# A nanobody against a DUF6915 domain, substitution by substitution

The binder covers a patch where helices meet a short loop and strand, a surface offering both hydrophobic side chains and exposed backbone. The target is a bacterial DUF6915 domain-containing protein, and the binder is a nanobody. All structures and effects on binding come from computational modelling, not from measurement.

Target sequence: MAHPYHHAVSSARTFGGQPEEYLPIHNWFDQTKAHLPDVRHRALLHSSFGIFLCEQVFGATLTLATGRQVPVRLIGEQHVREDMGGEIPTVQDWLGDLPLRPWMTRGAARLSEEGT

Starting nanobody: QVQLQESGGGLVQAGGSLRLSCAASGSSSTPYAMGWYRQAPGKEREFVAGINYGGNANYADSVKGRFTISRDNAKNTVYLQMNSLKPEDTAVYYCAVSTPPIFISLIQLSELYNYWGQGTQVTVSS

Modelled complex:
């Protein structure tokens, strides 16, 4: 599993600046490791929607120490592609086969158990 | 834990300028958000300006165009450049940081900031 620092090195190589300037963004994508012990933790943020959320947290651009502005979307796309074999999965790609559970619907509580 | 050290307050004549600084230390991670609040005597503390890690800033309407927030991520320091100061800007100014992520659209919500400075007095005389 890739360490977030290698993503930061890739970002600095691609967009300029120092790897340390990118670490908070890359650490943000991987925060879900604390909640699921295998690569499935990536279902939460390693997606096109996760990149959108990244922009809501960090803004549309990251301003480097030099004053150069880097689109946060591009940083997020780089992180996800590096971890996902070059792809950016959608929410549908991750969750489309998720089994429905009774607690997912408000109407499930009105149904009685089936008869004998 | 995070310690906040504010500086740059003082007495200034109306129309003048001040620059506040606040350095965050004692944490291994960079704060996601940094901000300034102020409290005048007899009033509730109010949002002045906030800035996220990316450098995107929001301002209270009363200071837009006069105040500029900025940050130096390498030094974990936030600045407030205050120009065209008015007597109504007289207050204690507090630095605040959020170590957890917060959305930029919520940067004005004081309950999302988990570390606060002791405040620095700004007094604007007529």
């Amino acid at each position: 599993m890739a360490h977030p620092y290698h993503h930061a090195v890739s970002s600095a190589r691609t967009f300029g600046g120092q790897p340390e300037e990118y670490l908070p963004i890359h650490n943000w994508f991987d925060q879900t490791k604390a909640h699921l012990p295998d690569v499935r933790h990536r279902a939460l943020l390693h997606s096109s929607f996760g990149i959108f959320l990244c922009e809501q947290v960090f803004g549309a651009t990251l301003t480097l120490a030099t004053g150069r502005q880097v689109p946060v979307r591009l940083i997020g796309e780089q992180h996800v592609r590096e971890d996902m074999g070059g792809e950016i999965p959608t929410v549908q790609d991750w969750l489309g086969d998720l089994p429905l559970r009774p607690w997912m619907t408000r109407g499930a509580a009105r149904l009685s158990e089936e008869g004998t | 834990q995070v310690q906040l050290q504010e500086s740059g307050g003082g007495l200034v004549q109306a129309g003048g300028s001040l620059r506040l600084s606040c350095a965050a230390s004692g944490s291994s991670s960079t704060p996601y958000a940094m901000g300034w609040y102020r409290q005048a005597p007899g009033k509730e503390r109010e949002f002045v300006a906030g800035i996220n890690y990316g450098g995107n800033a929001n301002y209270a309407d009363s200071v837009k165009g006069r105040f500029t927030i900025s940050r130096d991520n390498a030094k974990n320091t936030v600045y407030l450049q205050m120009n065209s100061l008015k007597p109504e800007d007289t207050a204690v100014y507090y630095c605040a940081v959020s170590t957890p992520p917060i959305f930029i659209s919520l940067i004005q919500l004081s309950e999302l900031y988990n570390y606060w400075g002791q405040g620095t007095q700004v007094t604007v005389s007529s």

Numbering runs sequentially along each chain, without an antibody scheme. At the start, binder Tyr32 in CDR1 rests on target Trp28, Val57 and Phe58. CDR2 reaches target Glu21, Pro24 and the stretch from Val57 to Thr63, while CDR3 meets Trp28, Gln56 and Val57.

Every substitution is in the binder, and each variant is compared with the baseline, the best design so far.

## N52S and I102V

True or false: relative to the starting design, N52S with I102V would favor binding.

Prediction: True. In CDR2, Asn52 hydrogen-bonds to the backbone of target Val57 and Phe58. Serine keeps only the Phe58 bond, but binder Gly54 gains its own backbone bond to Phe58, perhaps because the smaller neighbor lets it settle closer. Binder Tyr53 stops packing on target Glu21, and CDR3 position 102 grazes Gln56 and Val57 either way. Neither substitution is tested alone, and both enter the baseline.

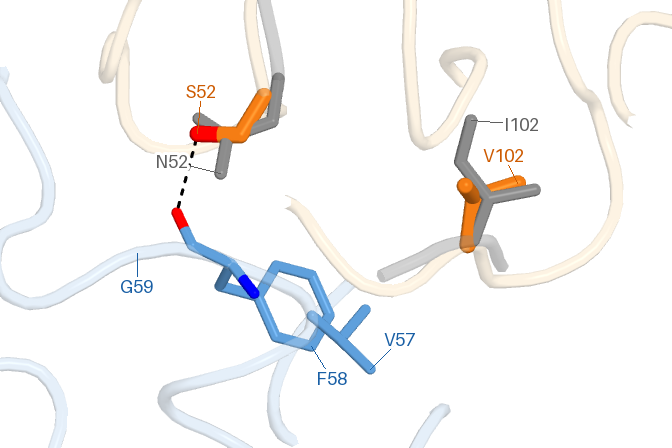
N52S and I102V near target Val57, Phe58 and Gly59, with old side chains gray, new ones orange and target residues blue. In every panel, a dashed line is a polar contact in that particular model; the discussion ignores those that don't recur across predictions.

## N56Y

How is binding affected by N56Y?

Prediction: Positively. Asn56 in CDR2 packs against target Gly59, whereas tyrosine only brushes it, so the contacts do not explain the gain. Tyr56 is carried forward.

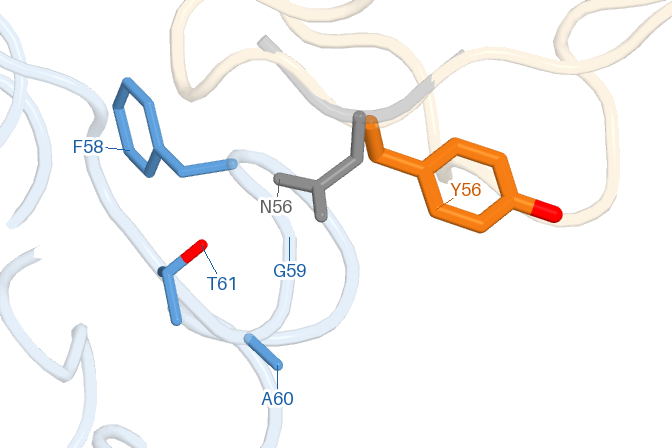
N56Y beside target Phe58, Gly59, Ala60 and Thr61.

## Y32M and Y53W

Does the Y32M and Y53W variant weaken or strengthen association with the target?

Prediction: It weakens it greatly, leaving no reliable pose. Binder Tyr32 covers target Trp28, Val57 and Phe58, while Tyr53 packs on Pro24, Phe58 and Leu62 and hydrogen-bonds to the Glu21 backbone. Methionine lacks a ring and tryptophan lacks the hydroxyl, so either could be responsible. The baseline stands.

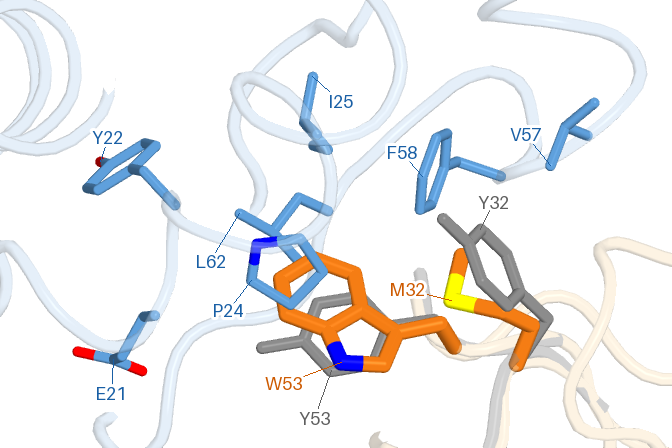
Y32M and Y53W laid onto the baseline pose, near target Glu21, Pro24, Val57, Phe58 and Leu62.

## S52N and S98A

What do S52N and S98A do to the strength of the complex?

Prediction: They weaken it sharply. Asn52 regains its bond to the target Val57 backbone, and binder Tyr32 and Ile104 add contacts with Val57. However, binder Gly54 loses its Phe58 bond and Tyr32 leaves target Trp28, which may matter more. CDR3 position 98 has no steady contact either way, though it could affect loop shape. Both substitutions are dropped.

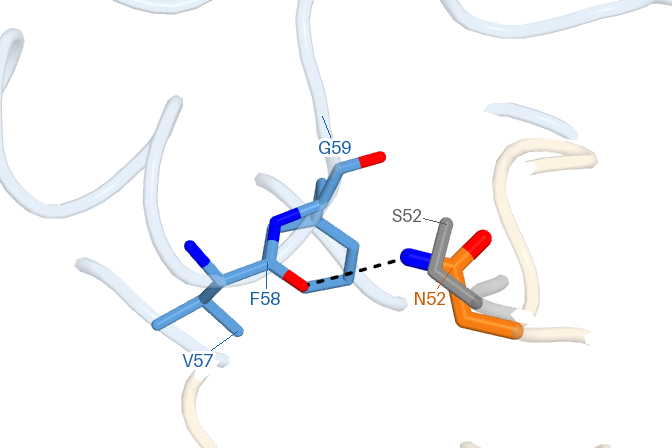
S52N beside target Val57, Phe58 and Gly59.

## V102S and I104L

Does combining V102S and I104L compromise recognition of the target?

Prediction: Yes, severely. Leu104 keeps isoleucine's backbone bond to target Gln56 but trades packing on Gly59 for Val57. Ser102 only grazes Val57, and binder Phe103, between the two, loses target Leu53. A shift in CDR3 seems plausible, and neither substitution is kept.

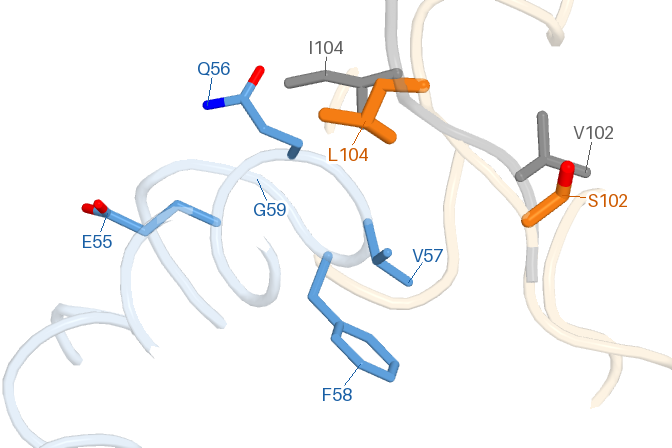
V102S and I104L near target Gln56, Val57, Phe58 and Gly59.

## P101V

Does P101V compromise binding relative to the baseline?

Prediction: Yes, heavily, and no dependable pose emerges. Pro101 in CDR3 packs on target Trp28 and Val57. Valine is also hydrophobic, so the loss may reflect proline's ring, which restrains the backbone and presents a compact face to the tryptophan. Proline stays.

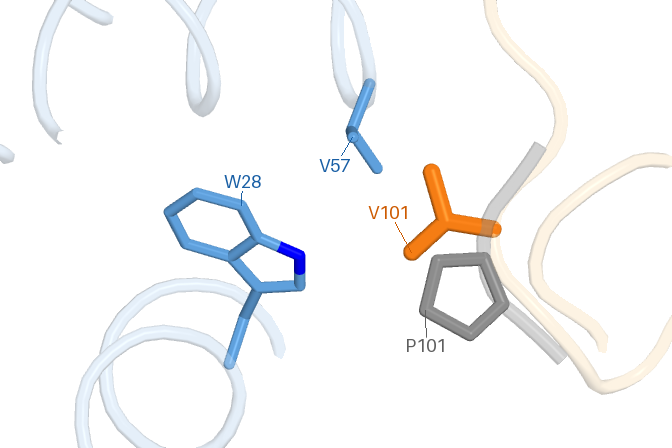
P101V laid onto the baseline pose, beside target Trp28 and Val57.

## S52M

True or false: relative to the baseline, S52M would favor binding.

Prediction: False; it would disfavor binding. Methionine cannot replace serine's hydrogen bond to the target Phe58 backbone and only skims Val57 and Phe58. Binder Gly54 also loses its Phe58 bond. This exposed backbone appears to suit a short polar partner, and serine remains.

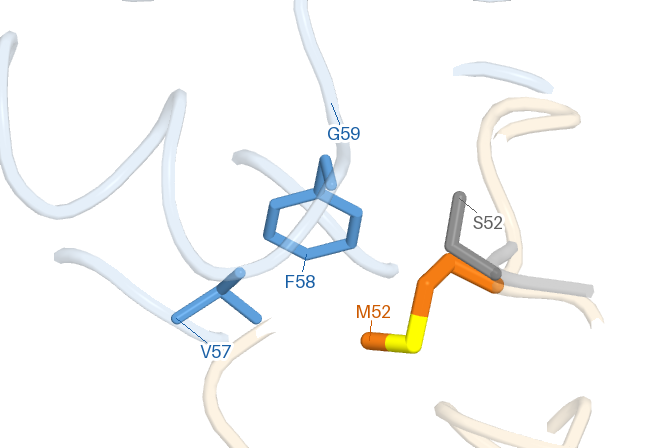
S52M beside target Val57, Phe58 and Gly59.

## S52Q and G54D

How is binding affected by S52Q with G54D?

Prediction: Very negatively, with no credible pose. In the baseline, binder Ser52 bonds to the target Phe58 backbone, and Gly54 to both Phe58 and Thr63. Glutamine adds length and aspartate adds bulk and charge, so either might disrupt this close approach. The pair is discarded.

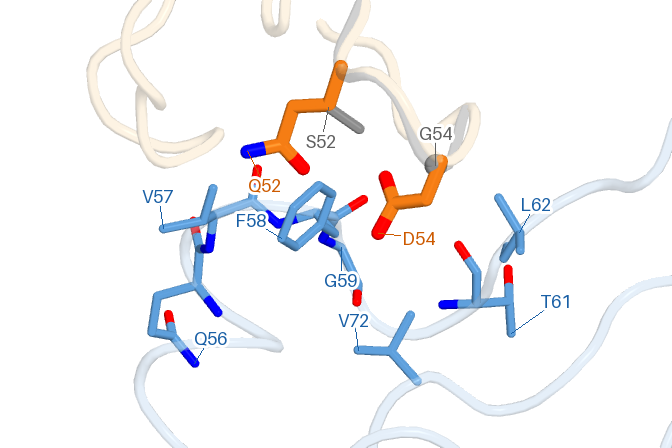
S52Q and G54D laid onto the baseline pose, near target Phe58, Gly59, Thr61 and Leu62.

## Y53K and V102I

Does the Y53K and V102I variant weaken or strengthen the association?

Prediction: It weakens it greatly. The binder adopts a different pose, with Lys53 against target Glu87 and Ile102 grazing Asp83 and Met84. Lysine is probably a poor substitute for the ring that covers target Pro24, Phe58 and Leu62, especially as isoleucine at 102 is compatible with the starting pose. The baseline holds.

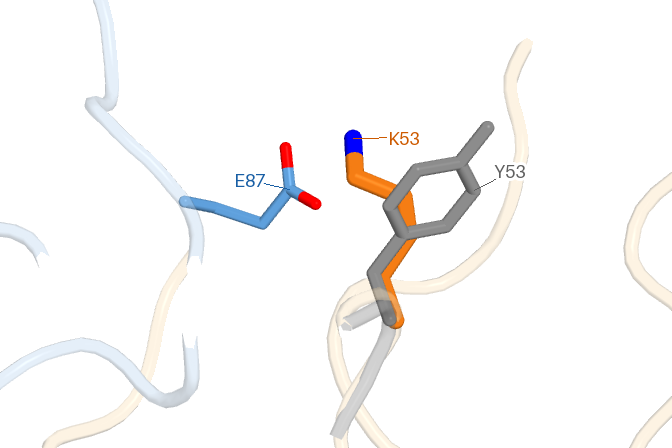
Y53K beside target Glu87, with the old binder laid onto the new pose.

## Y32W and G54Y

What do Y32W and G54Y do to the strength of the complex?

Prediction: They weaken it drastically, and the pose becomes uncertain. Tryptophan enlarges the ring lying on target Trp28, Val57 and Phe58, while tyrosine adds bulk where binder Gly54 bonds to Phe58 and Thr63. Either could cause crowding, and neither is retained.

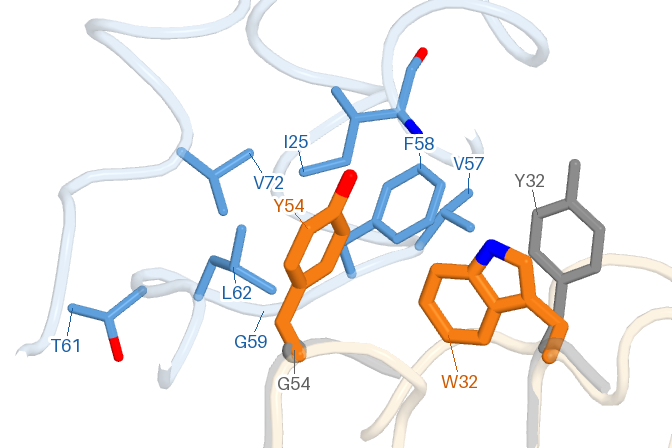
Y32W and G54Y laid onto the baseline pose, near target Ile25, Val57, Phe58 and Leu62.

## G54Y

Does G54Y alone compromise recognition of the target?

Prediction: Yes, severely, again without a reliable pose. This substitution is thus enough to cause a loss like the previous one. Glycine's flexibility and lack of a side chain probably let CDR2 lie backbone to backbone with target Phe58 and Thr63. Glycine stays.

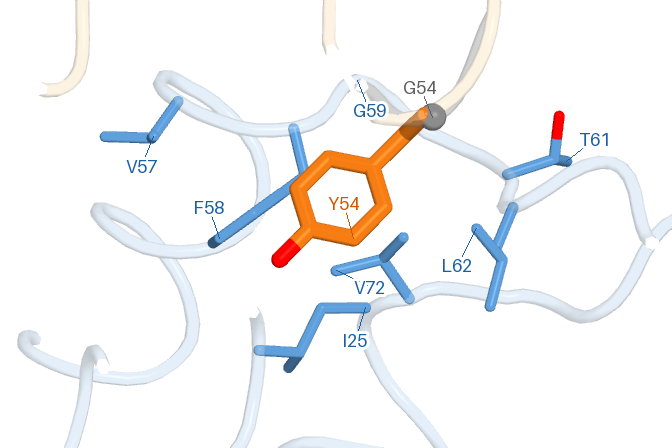
G54Y laid onto the baseline pose, near target Phe58, Gly59, Thr61 and Leu62.

## Y53L and F103T

Does Y53L with F103T compromise binding relative to the baseline?

Prediction: Yes, greatly, and no convincing pose remains. Leucine lacks both the ring Tyr53 sets on target Pro24, Phe58 and Leu62 and the hydroxyl suited to the Glu21 backbone. Threonine removes the CDR3 ring covering target Leu53, Gln56 and Val57. Neither is adopted.

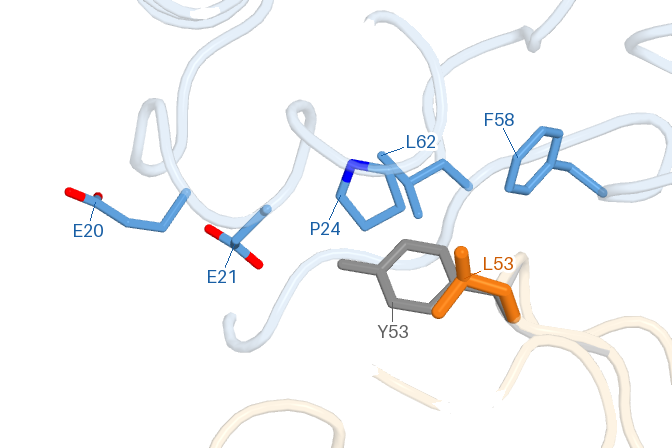
Y53L laid onto the baseline pose, near target Glu21, Pro24, Phe58 and Leu62.

## F103T

True or false: F103T alone would favor binding.

Prediction: False; it would strongly disfavor binding. Threonine still packs on target Gln56 but loses Leu53 and Val57. It seems too short and polar to cover this hydrophobic helix face, so phenylalanine is kept.

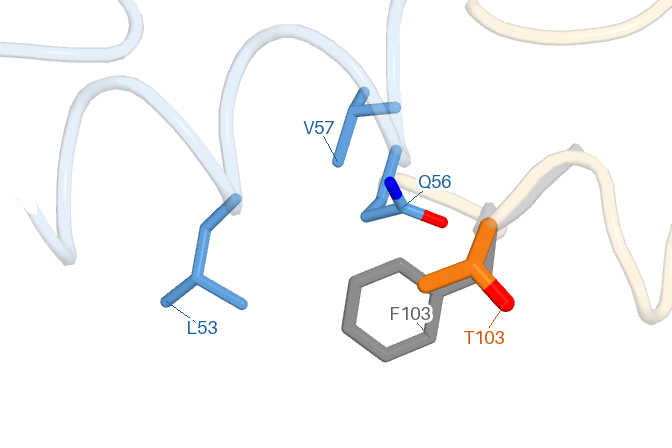
F103T beside target Leu53, Gln56 and Val57.

## S52I and Y56D

How is binding affected by S52I with Y56D?

Prediction: Very negatively. Ile52 packs on target Phe58 but gives up serine's hydrogen bond. Asp56 packs on Gly59 and bonds to the Ala60 backbone, more contact than tyrosine makes. Meanwhile binder Phe103 loses target Leu53, and Ile104 stops packing on Gln56 and Gly59. The local gains apparently fail to offset these losses, and the baseline is unchanged.

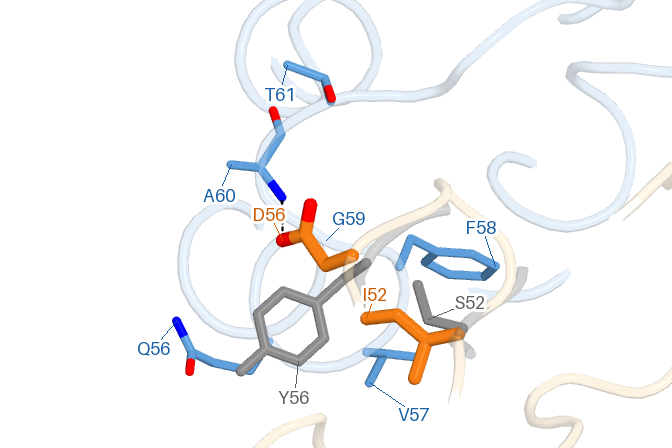
S52I and Y56D near target Phe58, Gly59, Ala60 and Thr61.

## Y32V and P101I

Does the Y32V and P101I variant weaken or strengthen the association?

Prediction: It weakens it markedly. Val32 loses target Trp28 and Phe58 and merely brushes Val57. Ile101 keeps proline's contacts with Trp28 and Val57, but lacks its backbone restraint. The missing aromatic ring is the visible loss, though both substitutions may contribute. Both are set aside.

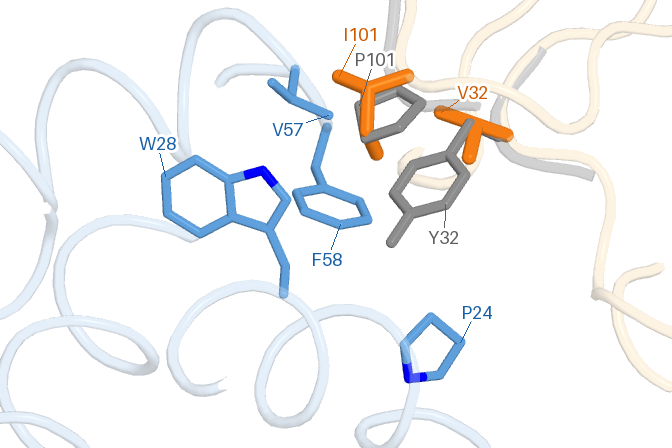
Y32V and P101I near target Pro24, Trp28, Val57 and Phe58.

## Y32H and G54Y

What do Y32H and G54Y do to the strength of the complex?

Prediction: They weaken it greatly, with no trustworthy pose. Histidine offers target Trp28, Val57 and Phe58 a smaller, more polar ring. Since G54Y alone already upsets the pose bonded to Phe58 and Thr63, little can be learned about His32. The baseline stands.

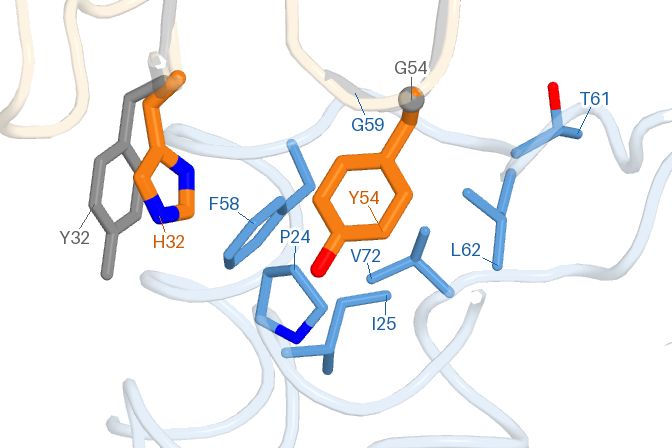
Y32H and G54Y laid onto the baseline pose, near target Pro24, Ile25, Phe58 and Leu62.

## P31L and V102I

Does P31L with V102I compromise recognition of the target?

Prediction: No, recognition improves. CDR1 position 31 has no steady target contact before or after, and Ile102, like valine, only grazes target Gln56 and Val57. The contacts leave the gain unexplained, although removing proline could let CDR1 relax. Both substitutions enter the baseline.

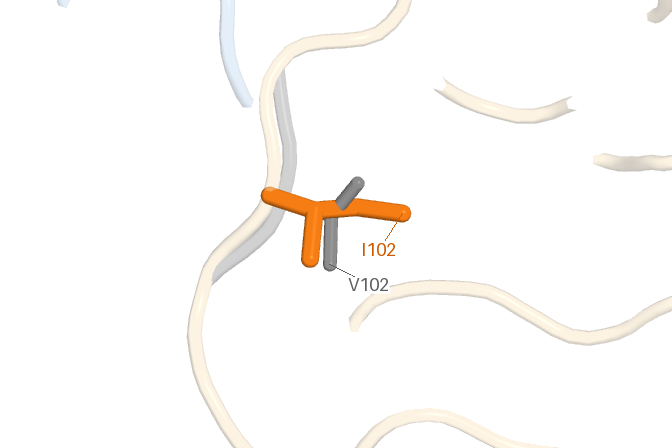
V102I, with no target residue close enough to be drawn.

## The resulting design

The best design carries P31L, N52S and N56Y, with position 102 back at isoleucine. It is predicted to bind far better than the start, with a confidently modelled interface in which binder Thr30 also packs on target Pro24.

Final nanobody: QVQLQESGGGLVQAGGSLRLSCAASGSSSTLYAMGWYRQAPGKEREFVAGISYGGYANYADSVKGRFTISRDNAKNTVYLQMNSLKPEDTAVYYCAVSTPPIFISLIQLSELYNYWGQGTQVTVSS

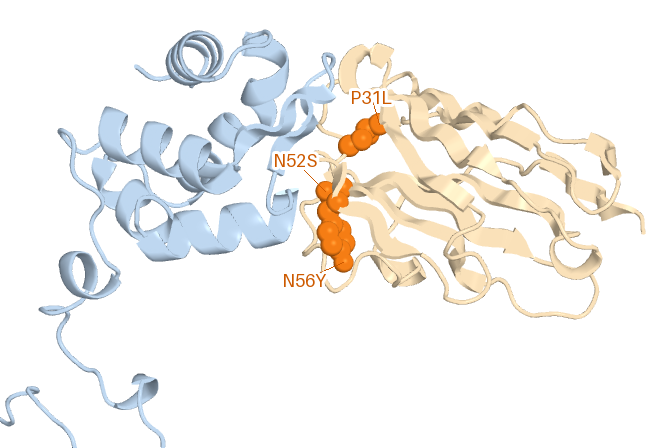
The whole final complex, with the target pale blue, the binder pale orange and side chains that differ from the start as orange spheres.

## What this target wants from a binder

The predictions favor rings over the target's hydrophobic surface: binder Tyr32 on Trp28, Val57 and Phe58; Tyr53 on Pro24, Phe58 and Leu62; Pro101 on Trp28 and Val57; and Phe103 on Leu53, Gln56 and Val57. Single substitutions support Pro101 and Phe103, while the case for these two tyrosines rests on paired changes.

Along the target's exposed backbone, they favor small residues: binder Ser52 bonding to Phe58, and Gly54 to Phe58 and Thr63. Binder Ile104 adds a backbone bond to target Gln56. At the margins, Tyr56 is preferred to asparagine, and Leu31 with Ile102 to proline with valine, for reasons the contacts do not reveal.

The models argue against larger side chains at binder positions 52 and 54, replacing Pro101, and giving up the aromatic rings. New contacts seem to offer little when this core is disturbed.